Minibinder mutations at the surface of primosomal replication protein N

The surface this binder covers on primosomal replication protein N, from Betaproteobacteria, is a patch of beta strands with a short proline–alanine turn and a separate loop rich in basic residues. The binder is a helical protein of 89 residues. All structures and binding effects here are computed rather than measured, and may be mistaken.

Target sequence: MNRLELEASVVEMGSLRYTPAGIPAIECTLTHAGSVLEAGTPRQIEFNISAVALGEIVEGVMALGLGQPVRLSGFLARKHRNSRTLVFHITALQEIGRD

Starting binder: GPLINVDDDMPDDEARRILRERFDEYYGPLGFTLEDAIAVRLELYRDLSDEEILRQVREGFYNPADDPEEFANWKEHFARFLIRLKRQQ

A model of the two together, with the target as the first chain:
């Protein structure tokens, strides 16, 4: 299984692009800040991660405001078959703080 | 990998083989073939000028590659091949 959930916000939104086969794609940079418990010790975690969305989810990702908190579901994959760079592939999102 | 070269007078099957190898590295994980991409792009570009086709390919493609020069090189040859195929129709 390769499934991750991450609470984050978009700090940089790329331009809408397409694969040569016509699938829409949007690249963005996500930022995460949060606290976790590791081996009984609280740890503050902050990082940026490159992300991409392809297909139907693109519309939802493009609609996010910069800095808007969101819960993202997806998976990690290499940027391409031989790349050493990992990218977070967004497959679902849920806005945080809506009731 | 190194830059590719697809001569304008190279046989179509040889040109496809060279373009396909790099396409599969870049986009193969997404489940599409070079042939799928060619079919889509020929339809989309049917009424475009050569200059507009070059621009669309240079600017509009999602870039999964690590090396911008290698990707730009592949895109240039892919666009020229599309232009060549379009002229054959």
């Amino acid at each position: 299984m390769n499934r991750l959930e991450l609470e984050a916000s978009v700090v940089e939104m790329g331009s809408l692009r397409y694969t040569p086969a016509g699938i829409p794609a949007i690249e963005c940079t996500l930022t995460h800040a949060g606290s976790v418990l590791e081996a009984g010790t609280p740890r503050q975690i902050e990082f940026n991660i490159s992300a991409v969305a392809l297909g139907e989810i693109v519309e939802g990702v493009m609609a996010l405001g910069l800095g808007q908190p969101v819960r993202l579901s997806g998976f990690l994959a290499r940027k391409h078959r031989n790349s050493r760079t990992l990218v977070f592939h967004i497959t679902a999102l849920q806005e945080i703080g809506r009731d | 990998g190194p830059l590719i070269n697809v001569d304008d007078d190279m046989p179509d099957d040889e040109a496809r083989r060279i373009l396909r190898e790099r396409f599969d590295e870049y986009y193969g994980p997404l489940g599409f073939t070079l042939e799928d991409a060619i079919a889509v792009r020929l339809e989309l570009y049917r009424d475009l000028s050569d200059e507009e086709i070059l621009r669309q390919v240079r600017e509009g493609f999602y870039n999964p590659a690590d090396d911008p020069e290698e990707f730009a090189n592949w895109k240039e040859h892919f666009a020229r091949f599309l232009i060549r195929l379009k002229r054959q129709q």

At the start, binder Phe23, Tyr27, Ala37, Arg41 and Phe61 gather around target Pro20 in the turn, while binder Phe32 and Val40 meet the adjacent Ala21. Binder Tyr62 lies across the strands, and binder Asp24, Glu25, Ala65 and Asp66 reach the target's basic loop region, Lys79 to Ser83. Each trial mutates the best design so far and is compared with it. Only mutations that improve the prediction are carried forward.

If the binder takes on p.Phe61Val, its engagement with the target is predicted to be severely impaired. Phe61 sits in the loop after helix 3 and rests against target Pro20, and with valine there is no reliable model of the complex. Aromatic rings stack well on proline, and a short, branched side chain probably cannot supply the same surface.

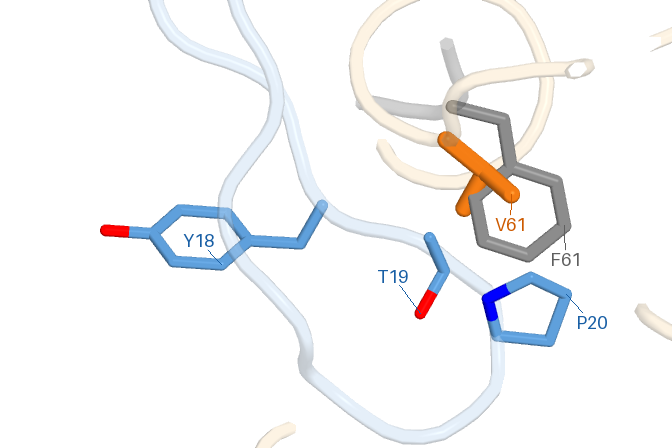
Binder p.Phe61Val beside target Tyr18, Thr19 and Pro20, with the old side chain in gray, the new one in orange and target residues in blue. Each close-up shows one of several predicted models, with close polar atoms joined by dashes; the text goes by what most predictions agree on, which may be fewer bonds.

The p.Phe61Trp mutation leaves predicted affinity about the same. Tryptophan lies against target Pro20 as phenylalanine does, which suggests that another aromatic face can do this job and that the larger ring adds little. The starting binder remains the best design so far.

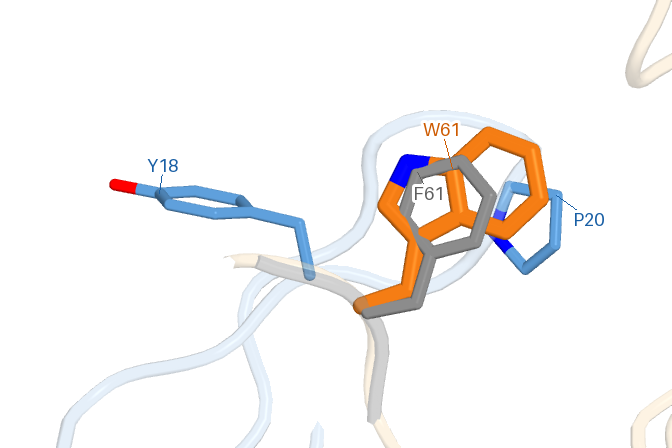
Binder p.Phe61Trp with target Tyr18 and Pro20.

The computed outcome of p.Val40Phe with p.Asp66Asn is a more stable complex. In helix 2, Val40 touches target Ala21, whereas Phe40 also covers Gly22, whose lack of a side chain leaves room for a ring. In the binder's loop, Asp66 hydrogen-bonds to target His80 and Ser83; the neutral Asn66 instead leans on His80 and Arg81 and bonds to the Arg81 backbone.

Elsewhere, binder Glu25 trades a backbone hydrogen bond with target Arg81 for a salt bridge, binder Tyr27 and Ala37 gain contact with target Thr19 and Ala21 respectively, and binder Ala65 loses its bond to target Lys79. Fuller coverage of the turn and the rearranged loop contacts could each contribute. Both mutations are carried forward.

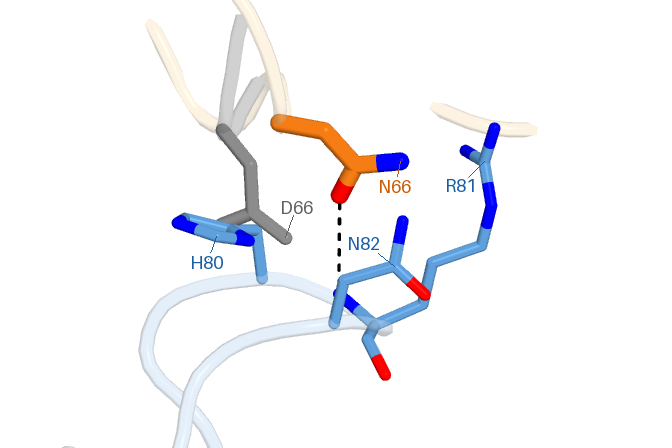
Binder p.Asp66Asn with target His80, Arg81 and Asn82, the old binder overlaid on the new pose.

For p.Glu59Tyr with p.Phe61Ile, the model gives greatly impaired binding. The backbone of Glu59, in helix 3, hydrogen-bonds to target Arg17, which Tyr59 only grazes. Ile61 still meets target Pro20, but without an aromatic face. Either change could be costly, and this trial cannot separate them.

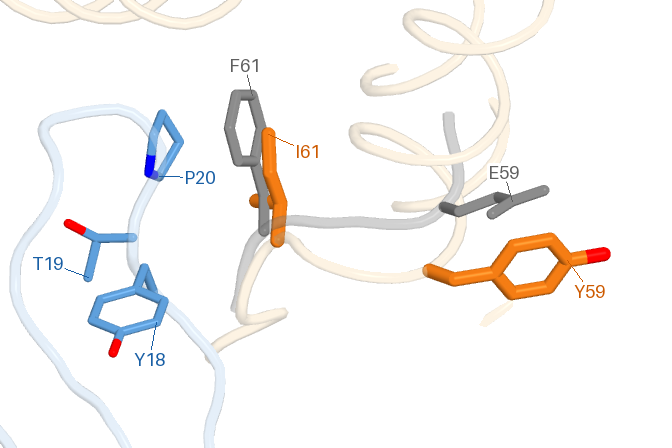
Binder p.Phe61Ile and p.Glu59Tyr with target Tyr18, Thr19 and Pro20.

Following p.Tyr62Leu, the complex shows much weaker predicted binding. In the best design so far, this loop tyrosine pairs its backbone with that of target Tyr18 and spreads over target Ala25, Glu27, Val52 and Leu54. Leucine keeps the backbone pairing and the contacts with Ala25 and Glu27, but misses Val52 and Leu54. Reaching that hydrophobic patch appears to be part of what the tyrosine contributes.

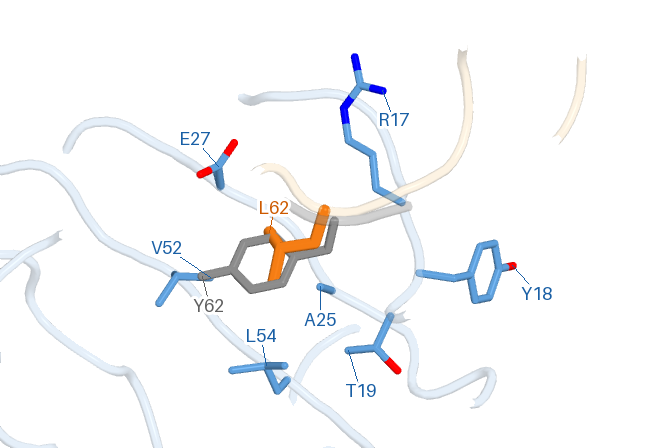
Binder p.Tyr62Leu with target Tyr18, Ala25, Glu27, Val52 and Leu54.

If the binder takes on p.Tyr62Gln, its engagement is expected to fall sharply. The variant cannot be placed on the target with any certainty, so its contacts are unknown. A flexible, polar amide is plausibly a poor substitute for a broad ring lying over target Ala25, Val52 and Leu54.

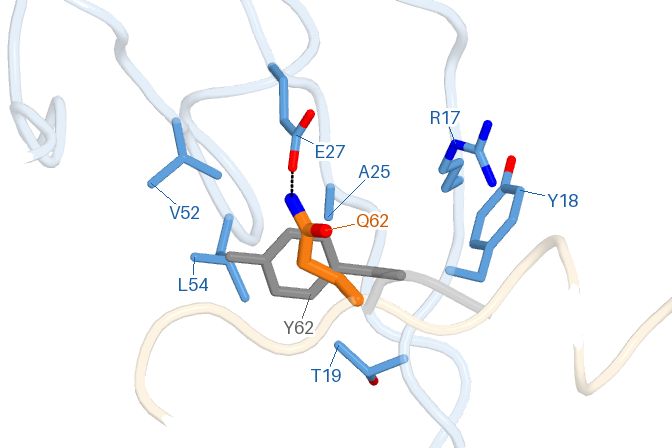
Binder p.Tyr62Gln with target Tyr18, Ala25, Glu27, Val52 and Leu54.

The p.Arg41Tyr mutation severely compromises predicted affinity. From helix 2, Arg41 presses on target Pro20 and hydrogen-bonds to the backbone of Thr19 and Pro20. Tyrosine keeps the Thr19 bond and touches Pro20 and Gly22, but loses the bond to Pro20. Binder Ala37 also parts from the turn, and the salt bridge from binder Glu25 to target Arg81 disappears. New contacts with the turn from binder Phe23, Tyr27 and Phe71 do not appear to compensate.

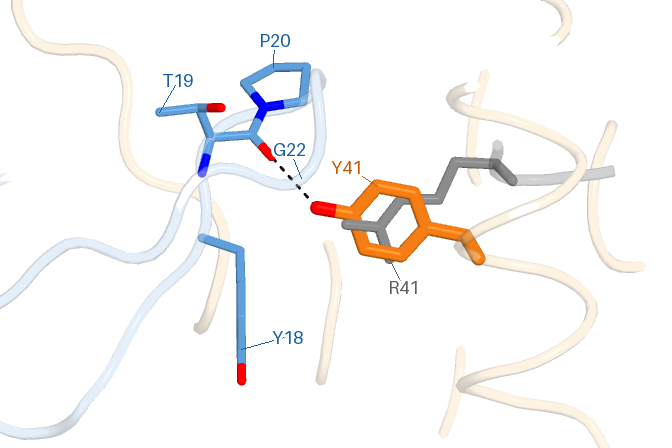
Binder p.Arg41Tyr with target Tyr18, Thr19, Pro20 and Gly22.

The predicted effect of p.Gly60Asn is to stabilize the complex. In the best design so far, Gly60 at the end of helix 3 only brushes target Arg17. Asn60 makes a backbone-to-backbone hydrogen bond with target Tyr18, recovering a pairing present in the starting binder. Because the bond uses the main chain, asparagine may help by restricting a backbone that glycine leaves flexible. The mutation is carried forward.

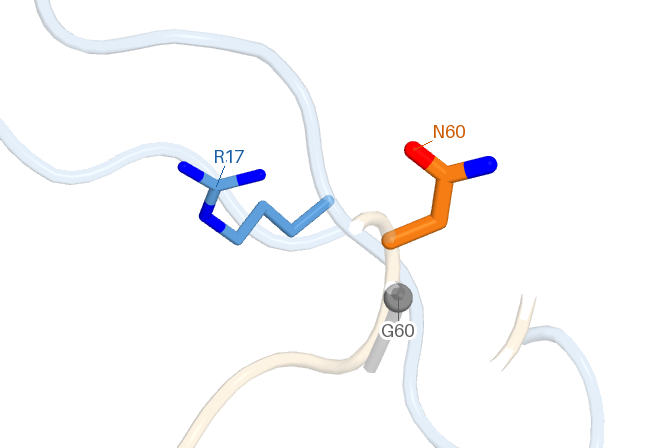
Binder p.Gly60Asn with target Arg17.

For p.Arg41Gln, the model returns far weaker binding. Glutamine still hydrogen-bonds to the backbone of target Pro20, but gives up the Thr19 bond and the packing against the proline. Contacts from binder Leu30 to target Ile23 and from binder Ala37 to target Ala21 also go. The shorter amide seems unable to span the turn as arginine's guanidinium group does.

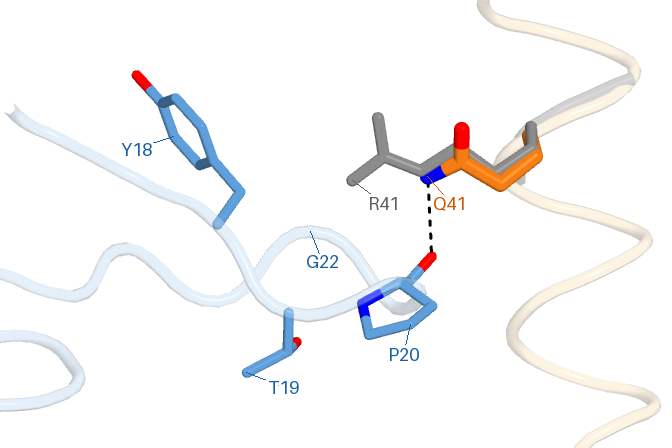
Binder p.Arg41Gln with target Tyr18, Thr19, Pro20 and Gly22.

Following p.Phe61Ile alone, the modelled complex shows greatly impaired binding, so this mutation is unfavorable even with Glu59 intact. Both side chains touch target Pro20, and the contacts do not explain the loss. Taken with valine and tryptophan, the result suggests that the position needs a flat aromatic ring and that hydrophobicity is not enough.

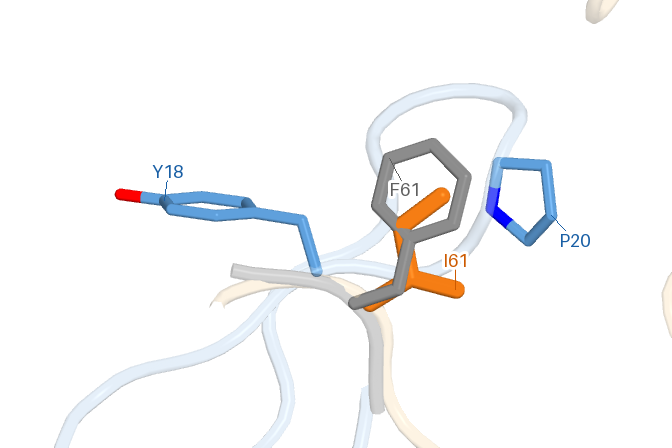
Binder p.Phe61Ile with target Tyr18 and Pro20.

If the binder takes on p.Arg41Asn and p.Asn66Gln, its engagement is predicted to be much poorer. Beforehand, Arg41 holds the target's turn and the backbone of Asn66 bonds to target His80; afterwards, no dependable arrangement emerges. Losing arginine is a reasonable suspect given the other substitutions there, but glutamine at position 66 may also contribute.

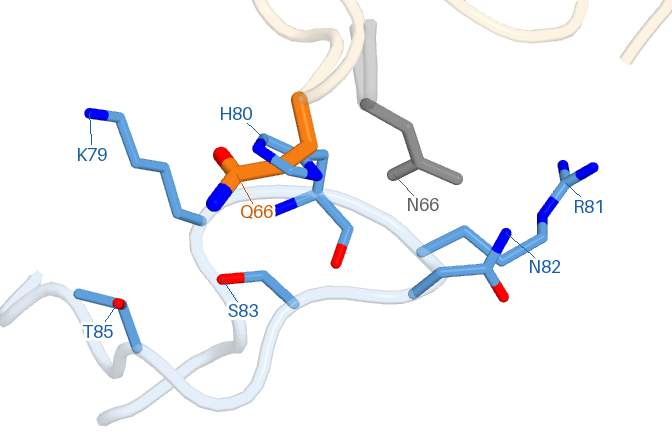
Binder p.Asn66Gln with target Lys79 through Ser83 and Thr85, the variant overlaid on the earlier design's pose.

The p.Ala65Tyr mutation greatly reduces computed affinity. This loop alanine makes only glancing contact with target Lys79 and His80. Tyrosine skims those residues and Arg81 without gaining a firm hold, while binder Leu30 loses touch with target Ile23. The ring may be awkward to accommodate, but these modest contact changes do not account for so large a drop.

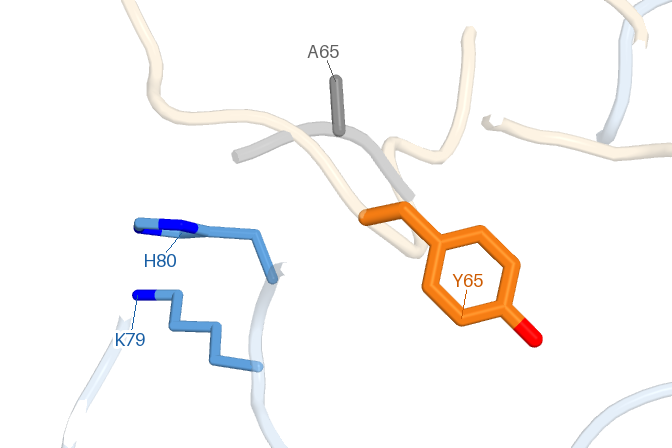
Binder p.Ala65Tyr with target Lys79 and His80.

The modelled outcome of p.Ala37Trp is a strongly destabilized complex. Ala37, in helix 2, fits against target Pro20 and Ala21, and the tryptophan variant has no trustworthy bound position. The likely explanation is crowding, since a space suited to a methyl group would struggle to hold an indole ring.

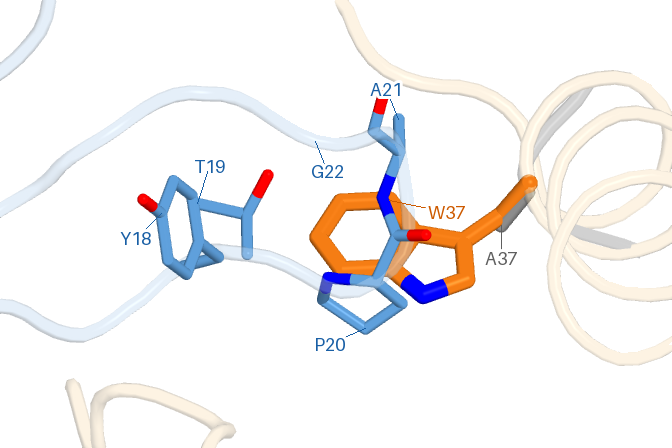
Binder p.Ala37Trp with target Tyr18 through Gly22, the variant overlaid on the earlier design's pose.

For p.Ala37Val with p.Tyr62Phe, the model indicates severely impaired binding and leaves the interface unresolved. Valine adds branching where alanine meets target Pro20 and Ala21. Phenylalanine keeps the ring that lies over the target's strands but removes its hydroxyl. Neither mutation is tested alone, so this does not establish that the hydroxyl is needed.

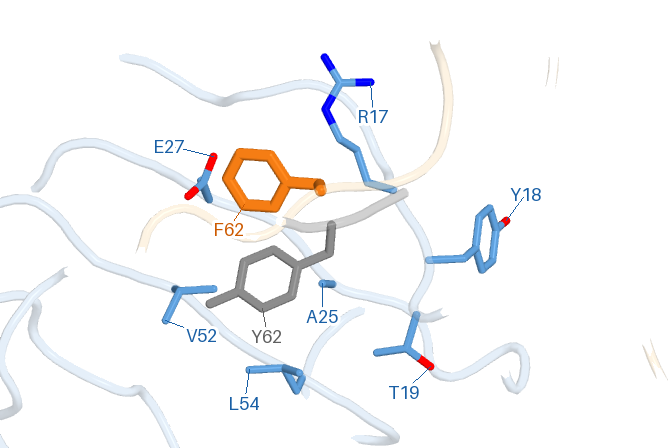
Binder p.Tyr62Phe with target Tyr18, Ala25, Glu27, Val52 and Leu54, the variant overlaid on the earlier design's pose.

Following p.Ala37Gln and p.Asn60Tyr, predicted binding is far weaker, and the binder finds no convincing placement. Glutamine brings a longer, polar side chain to the close contact with target Pro20 and Ala21, while tyrosine adds bulk where the binder's backbone pairs with target Tyr18. Crowding at position 37 would fit, though the blame cannot be divided.

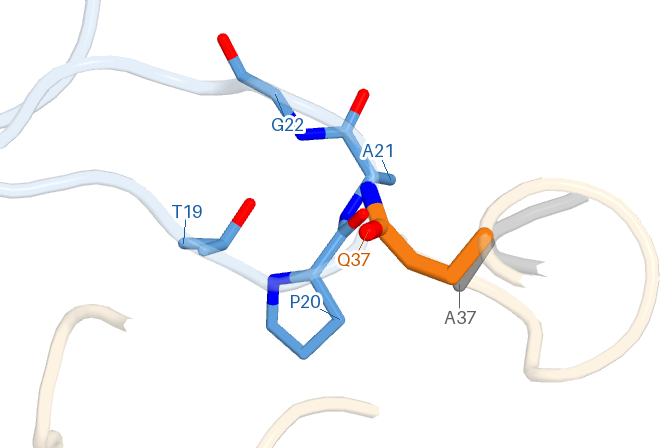
Binder p.Ala37Gln with target Thr19 through Gly22, the variant overlaid on the earlier design's pose.

If the binder takes on p.Ala37Ile, its engagement is expected to be greatly impaired. No clear bound structure results. Isoleucine is nonpolar, like target Pro20 and Ala21, so size and shape are the more probable obstacles. Its branching near the backbone also suits a helix less well than alanine does.

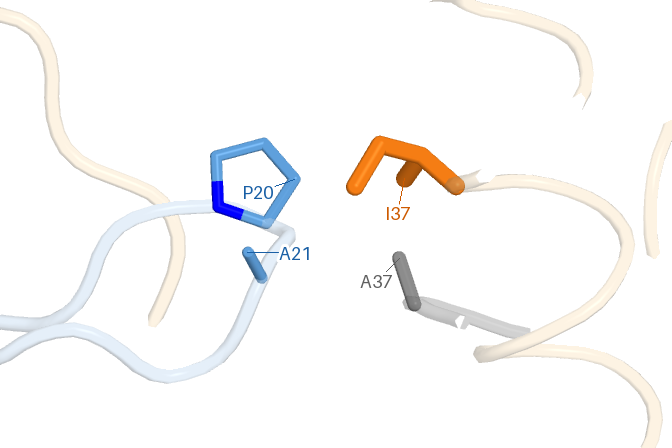
Binder p.Ala37Ile with target Pro20 and Ala21.

Together, p.Arg41Met and p.Tyr62Val heavily compromise predicted affinity, and the new contacts are too uncertain to describe. Methionine is long, but its side chain cannot donate arginine's hydrogen bonds to the backbone of target Thr19 and Pro20. Valine offers much less surface than tyrosine to the target's strands. Either loss could explain the result.

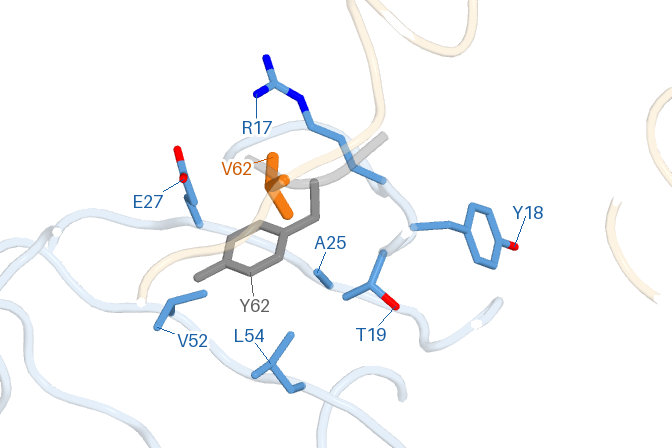
Binder p.Tyr62Val with target Tyr18, Ala25, Glu27, Val52 and Leu54.

The computed outcome of p.Asn66Asp with p.Ala72Asp is a complex of about the same stability. The backbone hydrogen bond from position 66 moves from target His80 to Lys79, and binder Ala65 settles against target His80. Position 72, in helix 4, has no lasting target contact before or after. Aspartate thus seems tolerable at position 66, at least in this pairing, but the best design so far keeps Asn66 and Ala72.

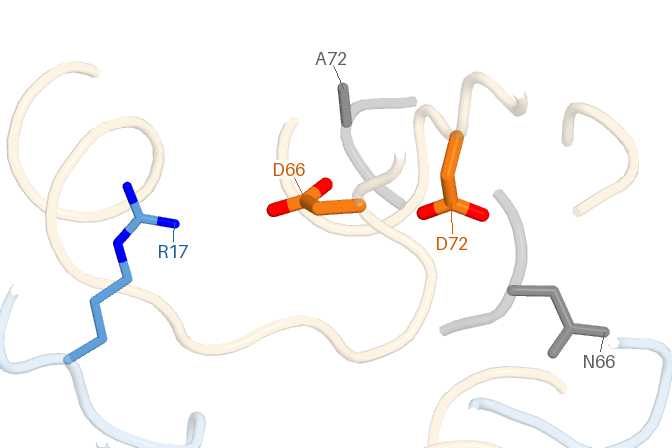
Binder p.Asn66Asp and p.Ala72Asp with target Arg17, the old binder overlaid on the new pose.

For p.Phe32Glu, the model gives improved binding. Phe32, in the loop between helices 1 and 2, lies against target Ala21 and Ile23. Glutamate keeps those contacts and adds hydrogen bonds to target Thr19 and the backbone of Ala21. Its methylene groups can provide packing while its carboxylate accepts bonds that phenylalanine cannot. This apparently outweighs the contacts lost between binder Leu30 and target Ile23, and between binder Trp74 and target Pro20. The mutation is kept.

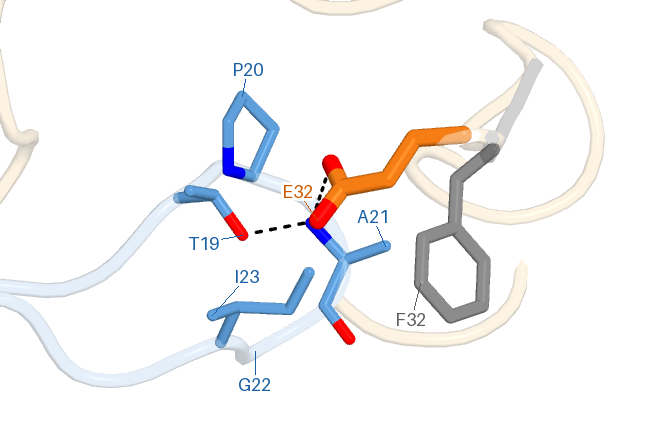
Binder p.Phe32Glu with target Thr19 through Ile23.

The best design overall carries p.Phe32Glu, p.Val40Phe, p.Gly60Asn and p.Asp66Asn. It is predicted to bind far better than the starting binder, and its interface is modelled with confidence.

Final binder: GPLINVDDDMPDDEARRILRERFDEYYGPLGETLEDAIAFRLELYRDLSDEEILRQVRENFYNPANDPEEFANWKEHFARFLIRLKRQQ

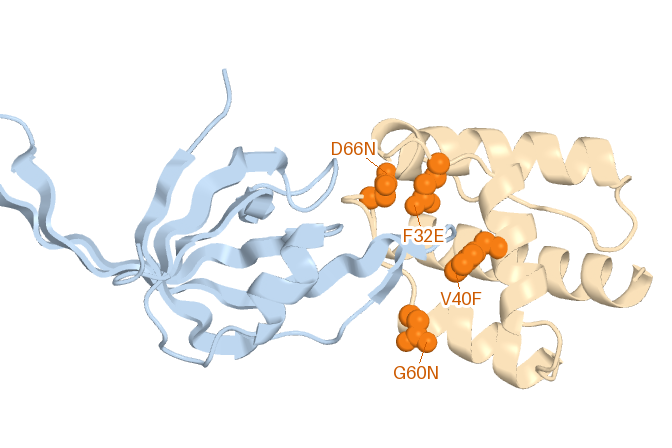
The whole final complex, with the target in pale blue, the binder in pale orange and the side chains that differ from the start as orange spheres.

The predictions favor a binder that encloses the target's turn from Thr19 to Ile23, both packing against it and bonding to its backbone. On the binder, this means arginine at position 41 to donate hydrogen bonds, glutamate at 32 to accept them, and a small alanine at 37. Position 61 calls for an aromatic ring, phenylalanine or tryptophan, which joins binder Phe23 and Tyr27 around target Pro20. Binder Phe40 extends the cover to target Gly22, although its gain is seen only alongside p.Asp66Asn.

Along the strands, the predictions favor backbone pairing with target Tyr18 through binder Asn60 and Tyr62, with the tyrosine reaching target Val52 and Leu54. Contacts with the basic loop vary more among the favored designs. In the final one, binder Glu25 and Glu70 form salt bridges with target Arg81, binder Ala65 pairs with its backbone, and binder Pro68 rests on target His80.

The changes the predictions argue against are enlarging binder Ala37, replacing Arg41, putting a branched aliphatic residue at 61, removing the ring at 62 and placing tyrosine at 65. This target appears to reward a close fit and well-placed hydrogen bonds more than added bulk or hydrophobicity alone.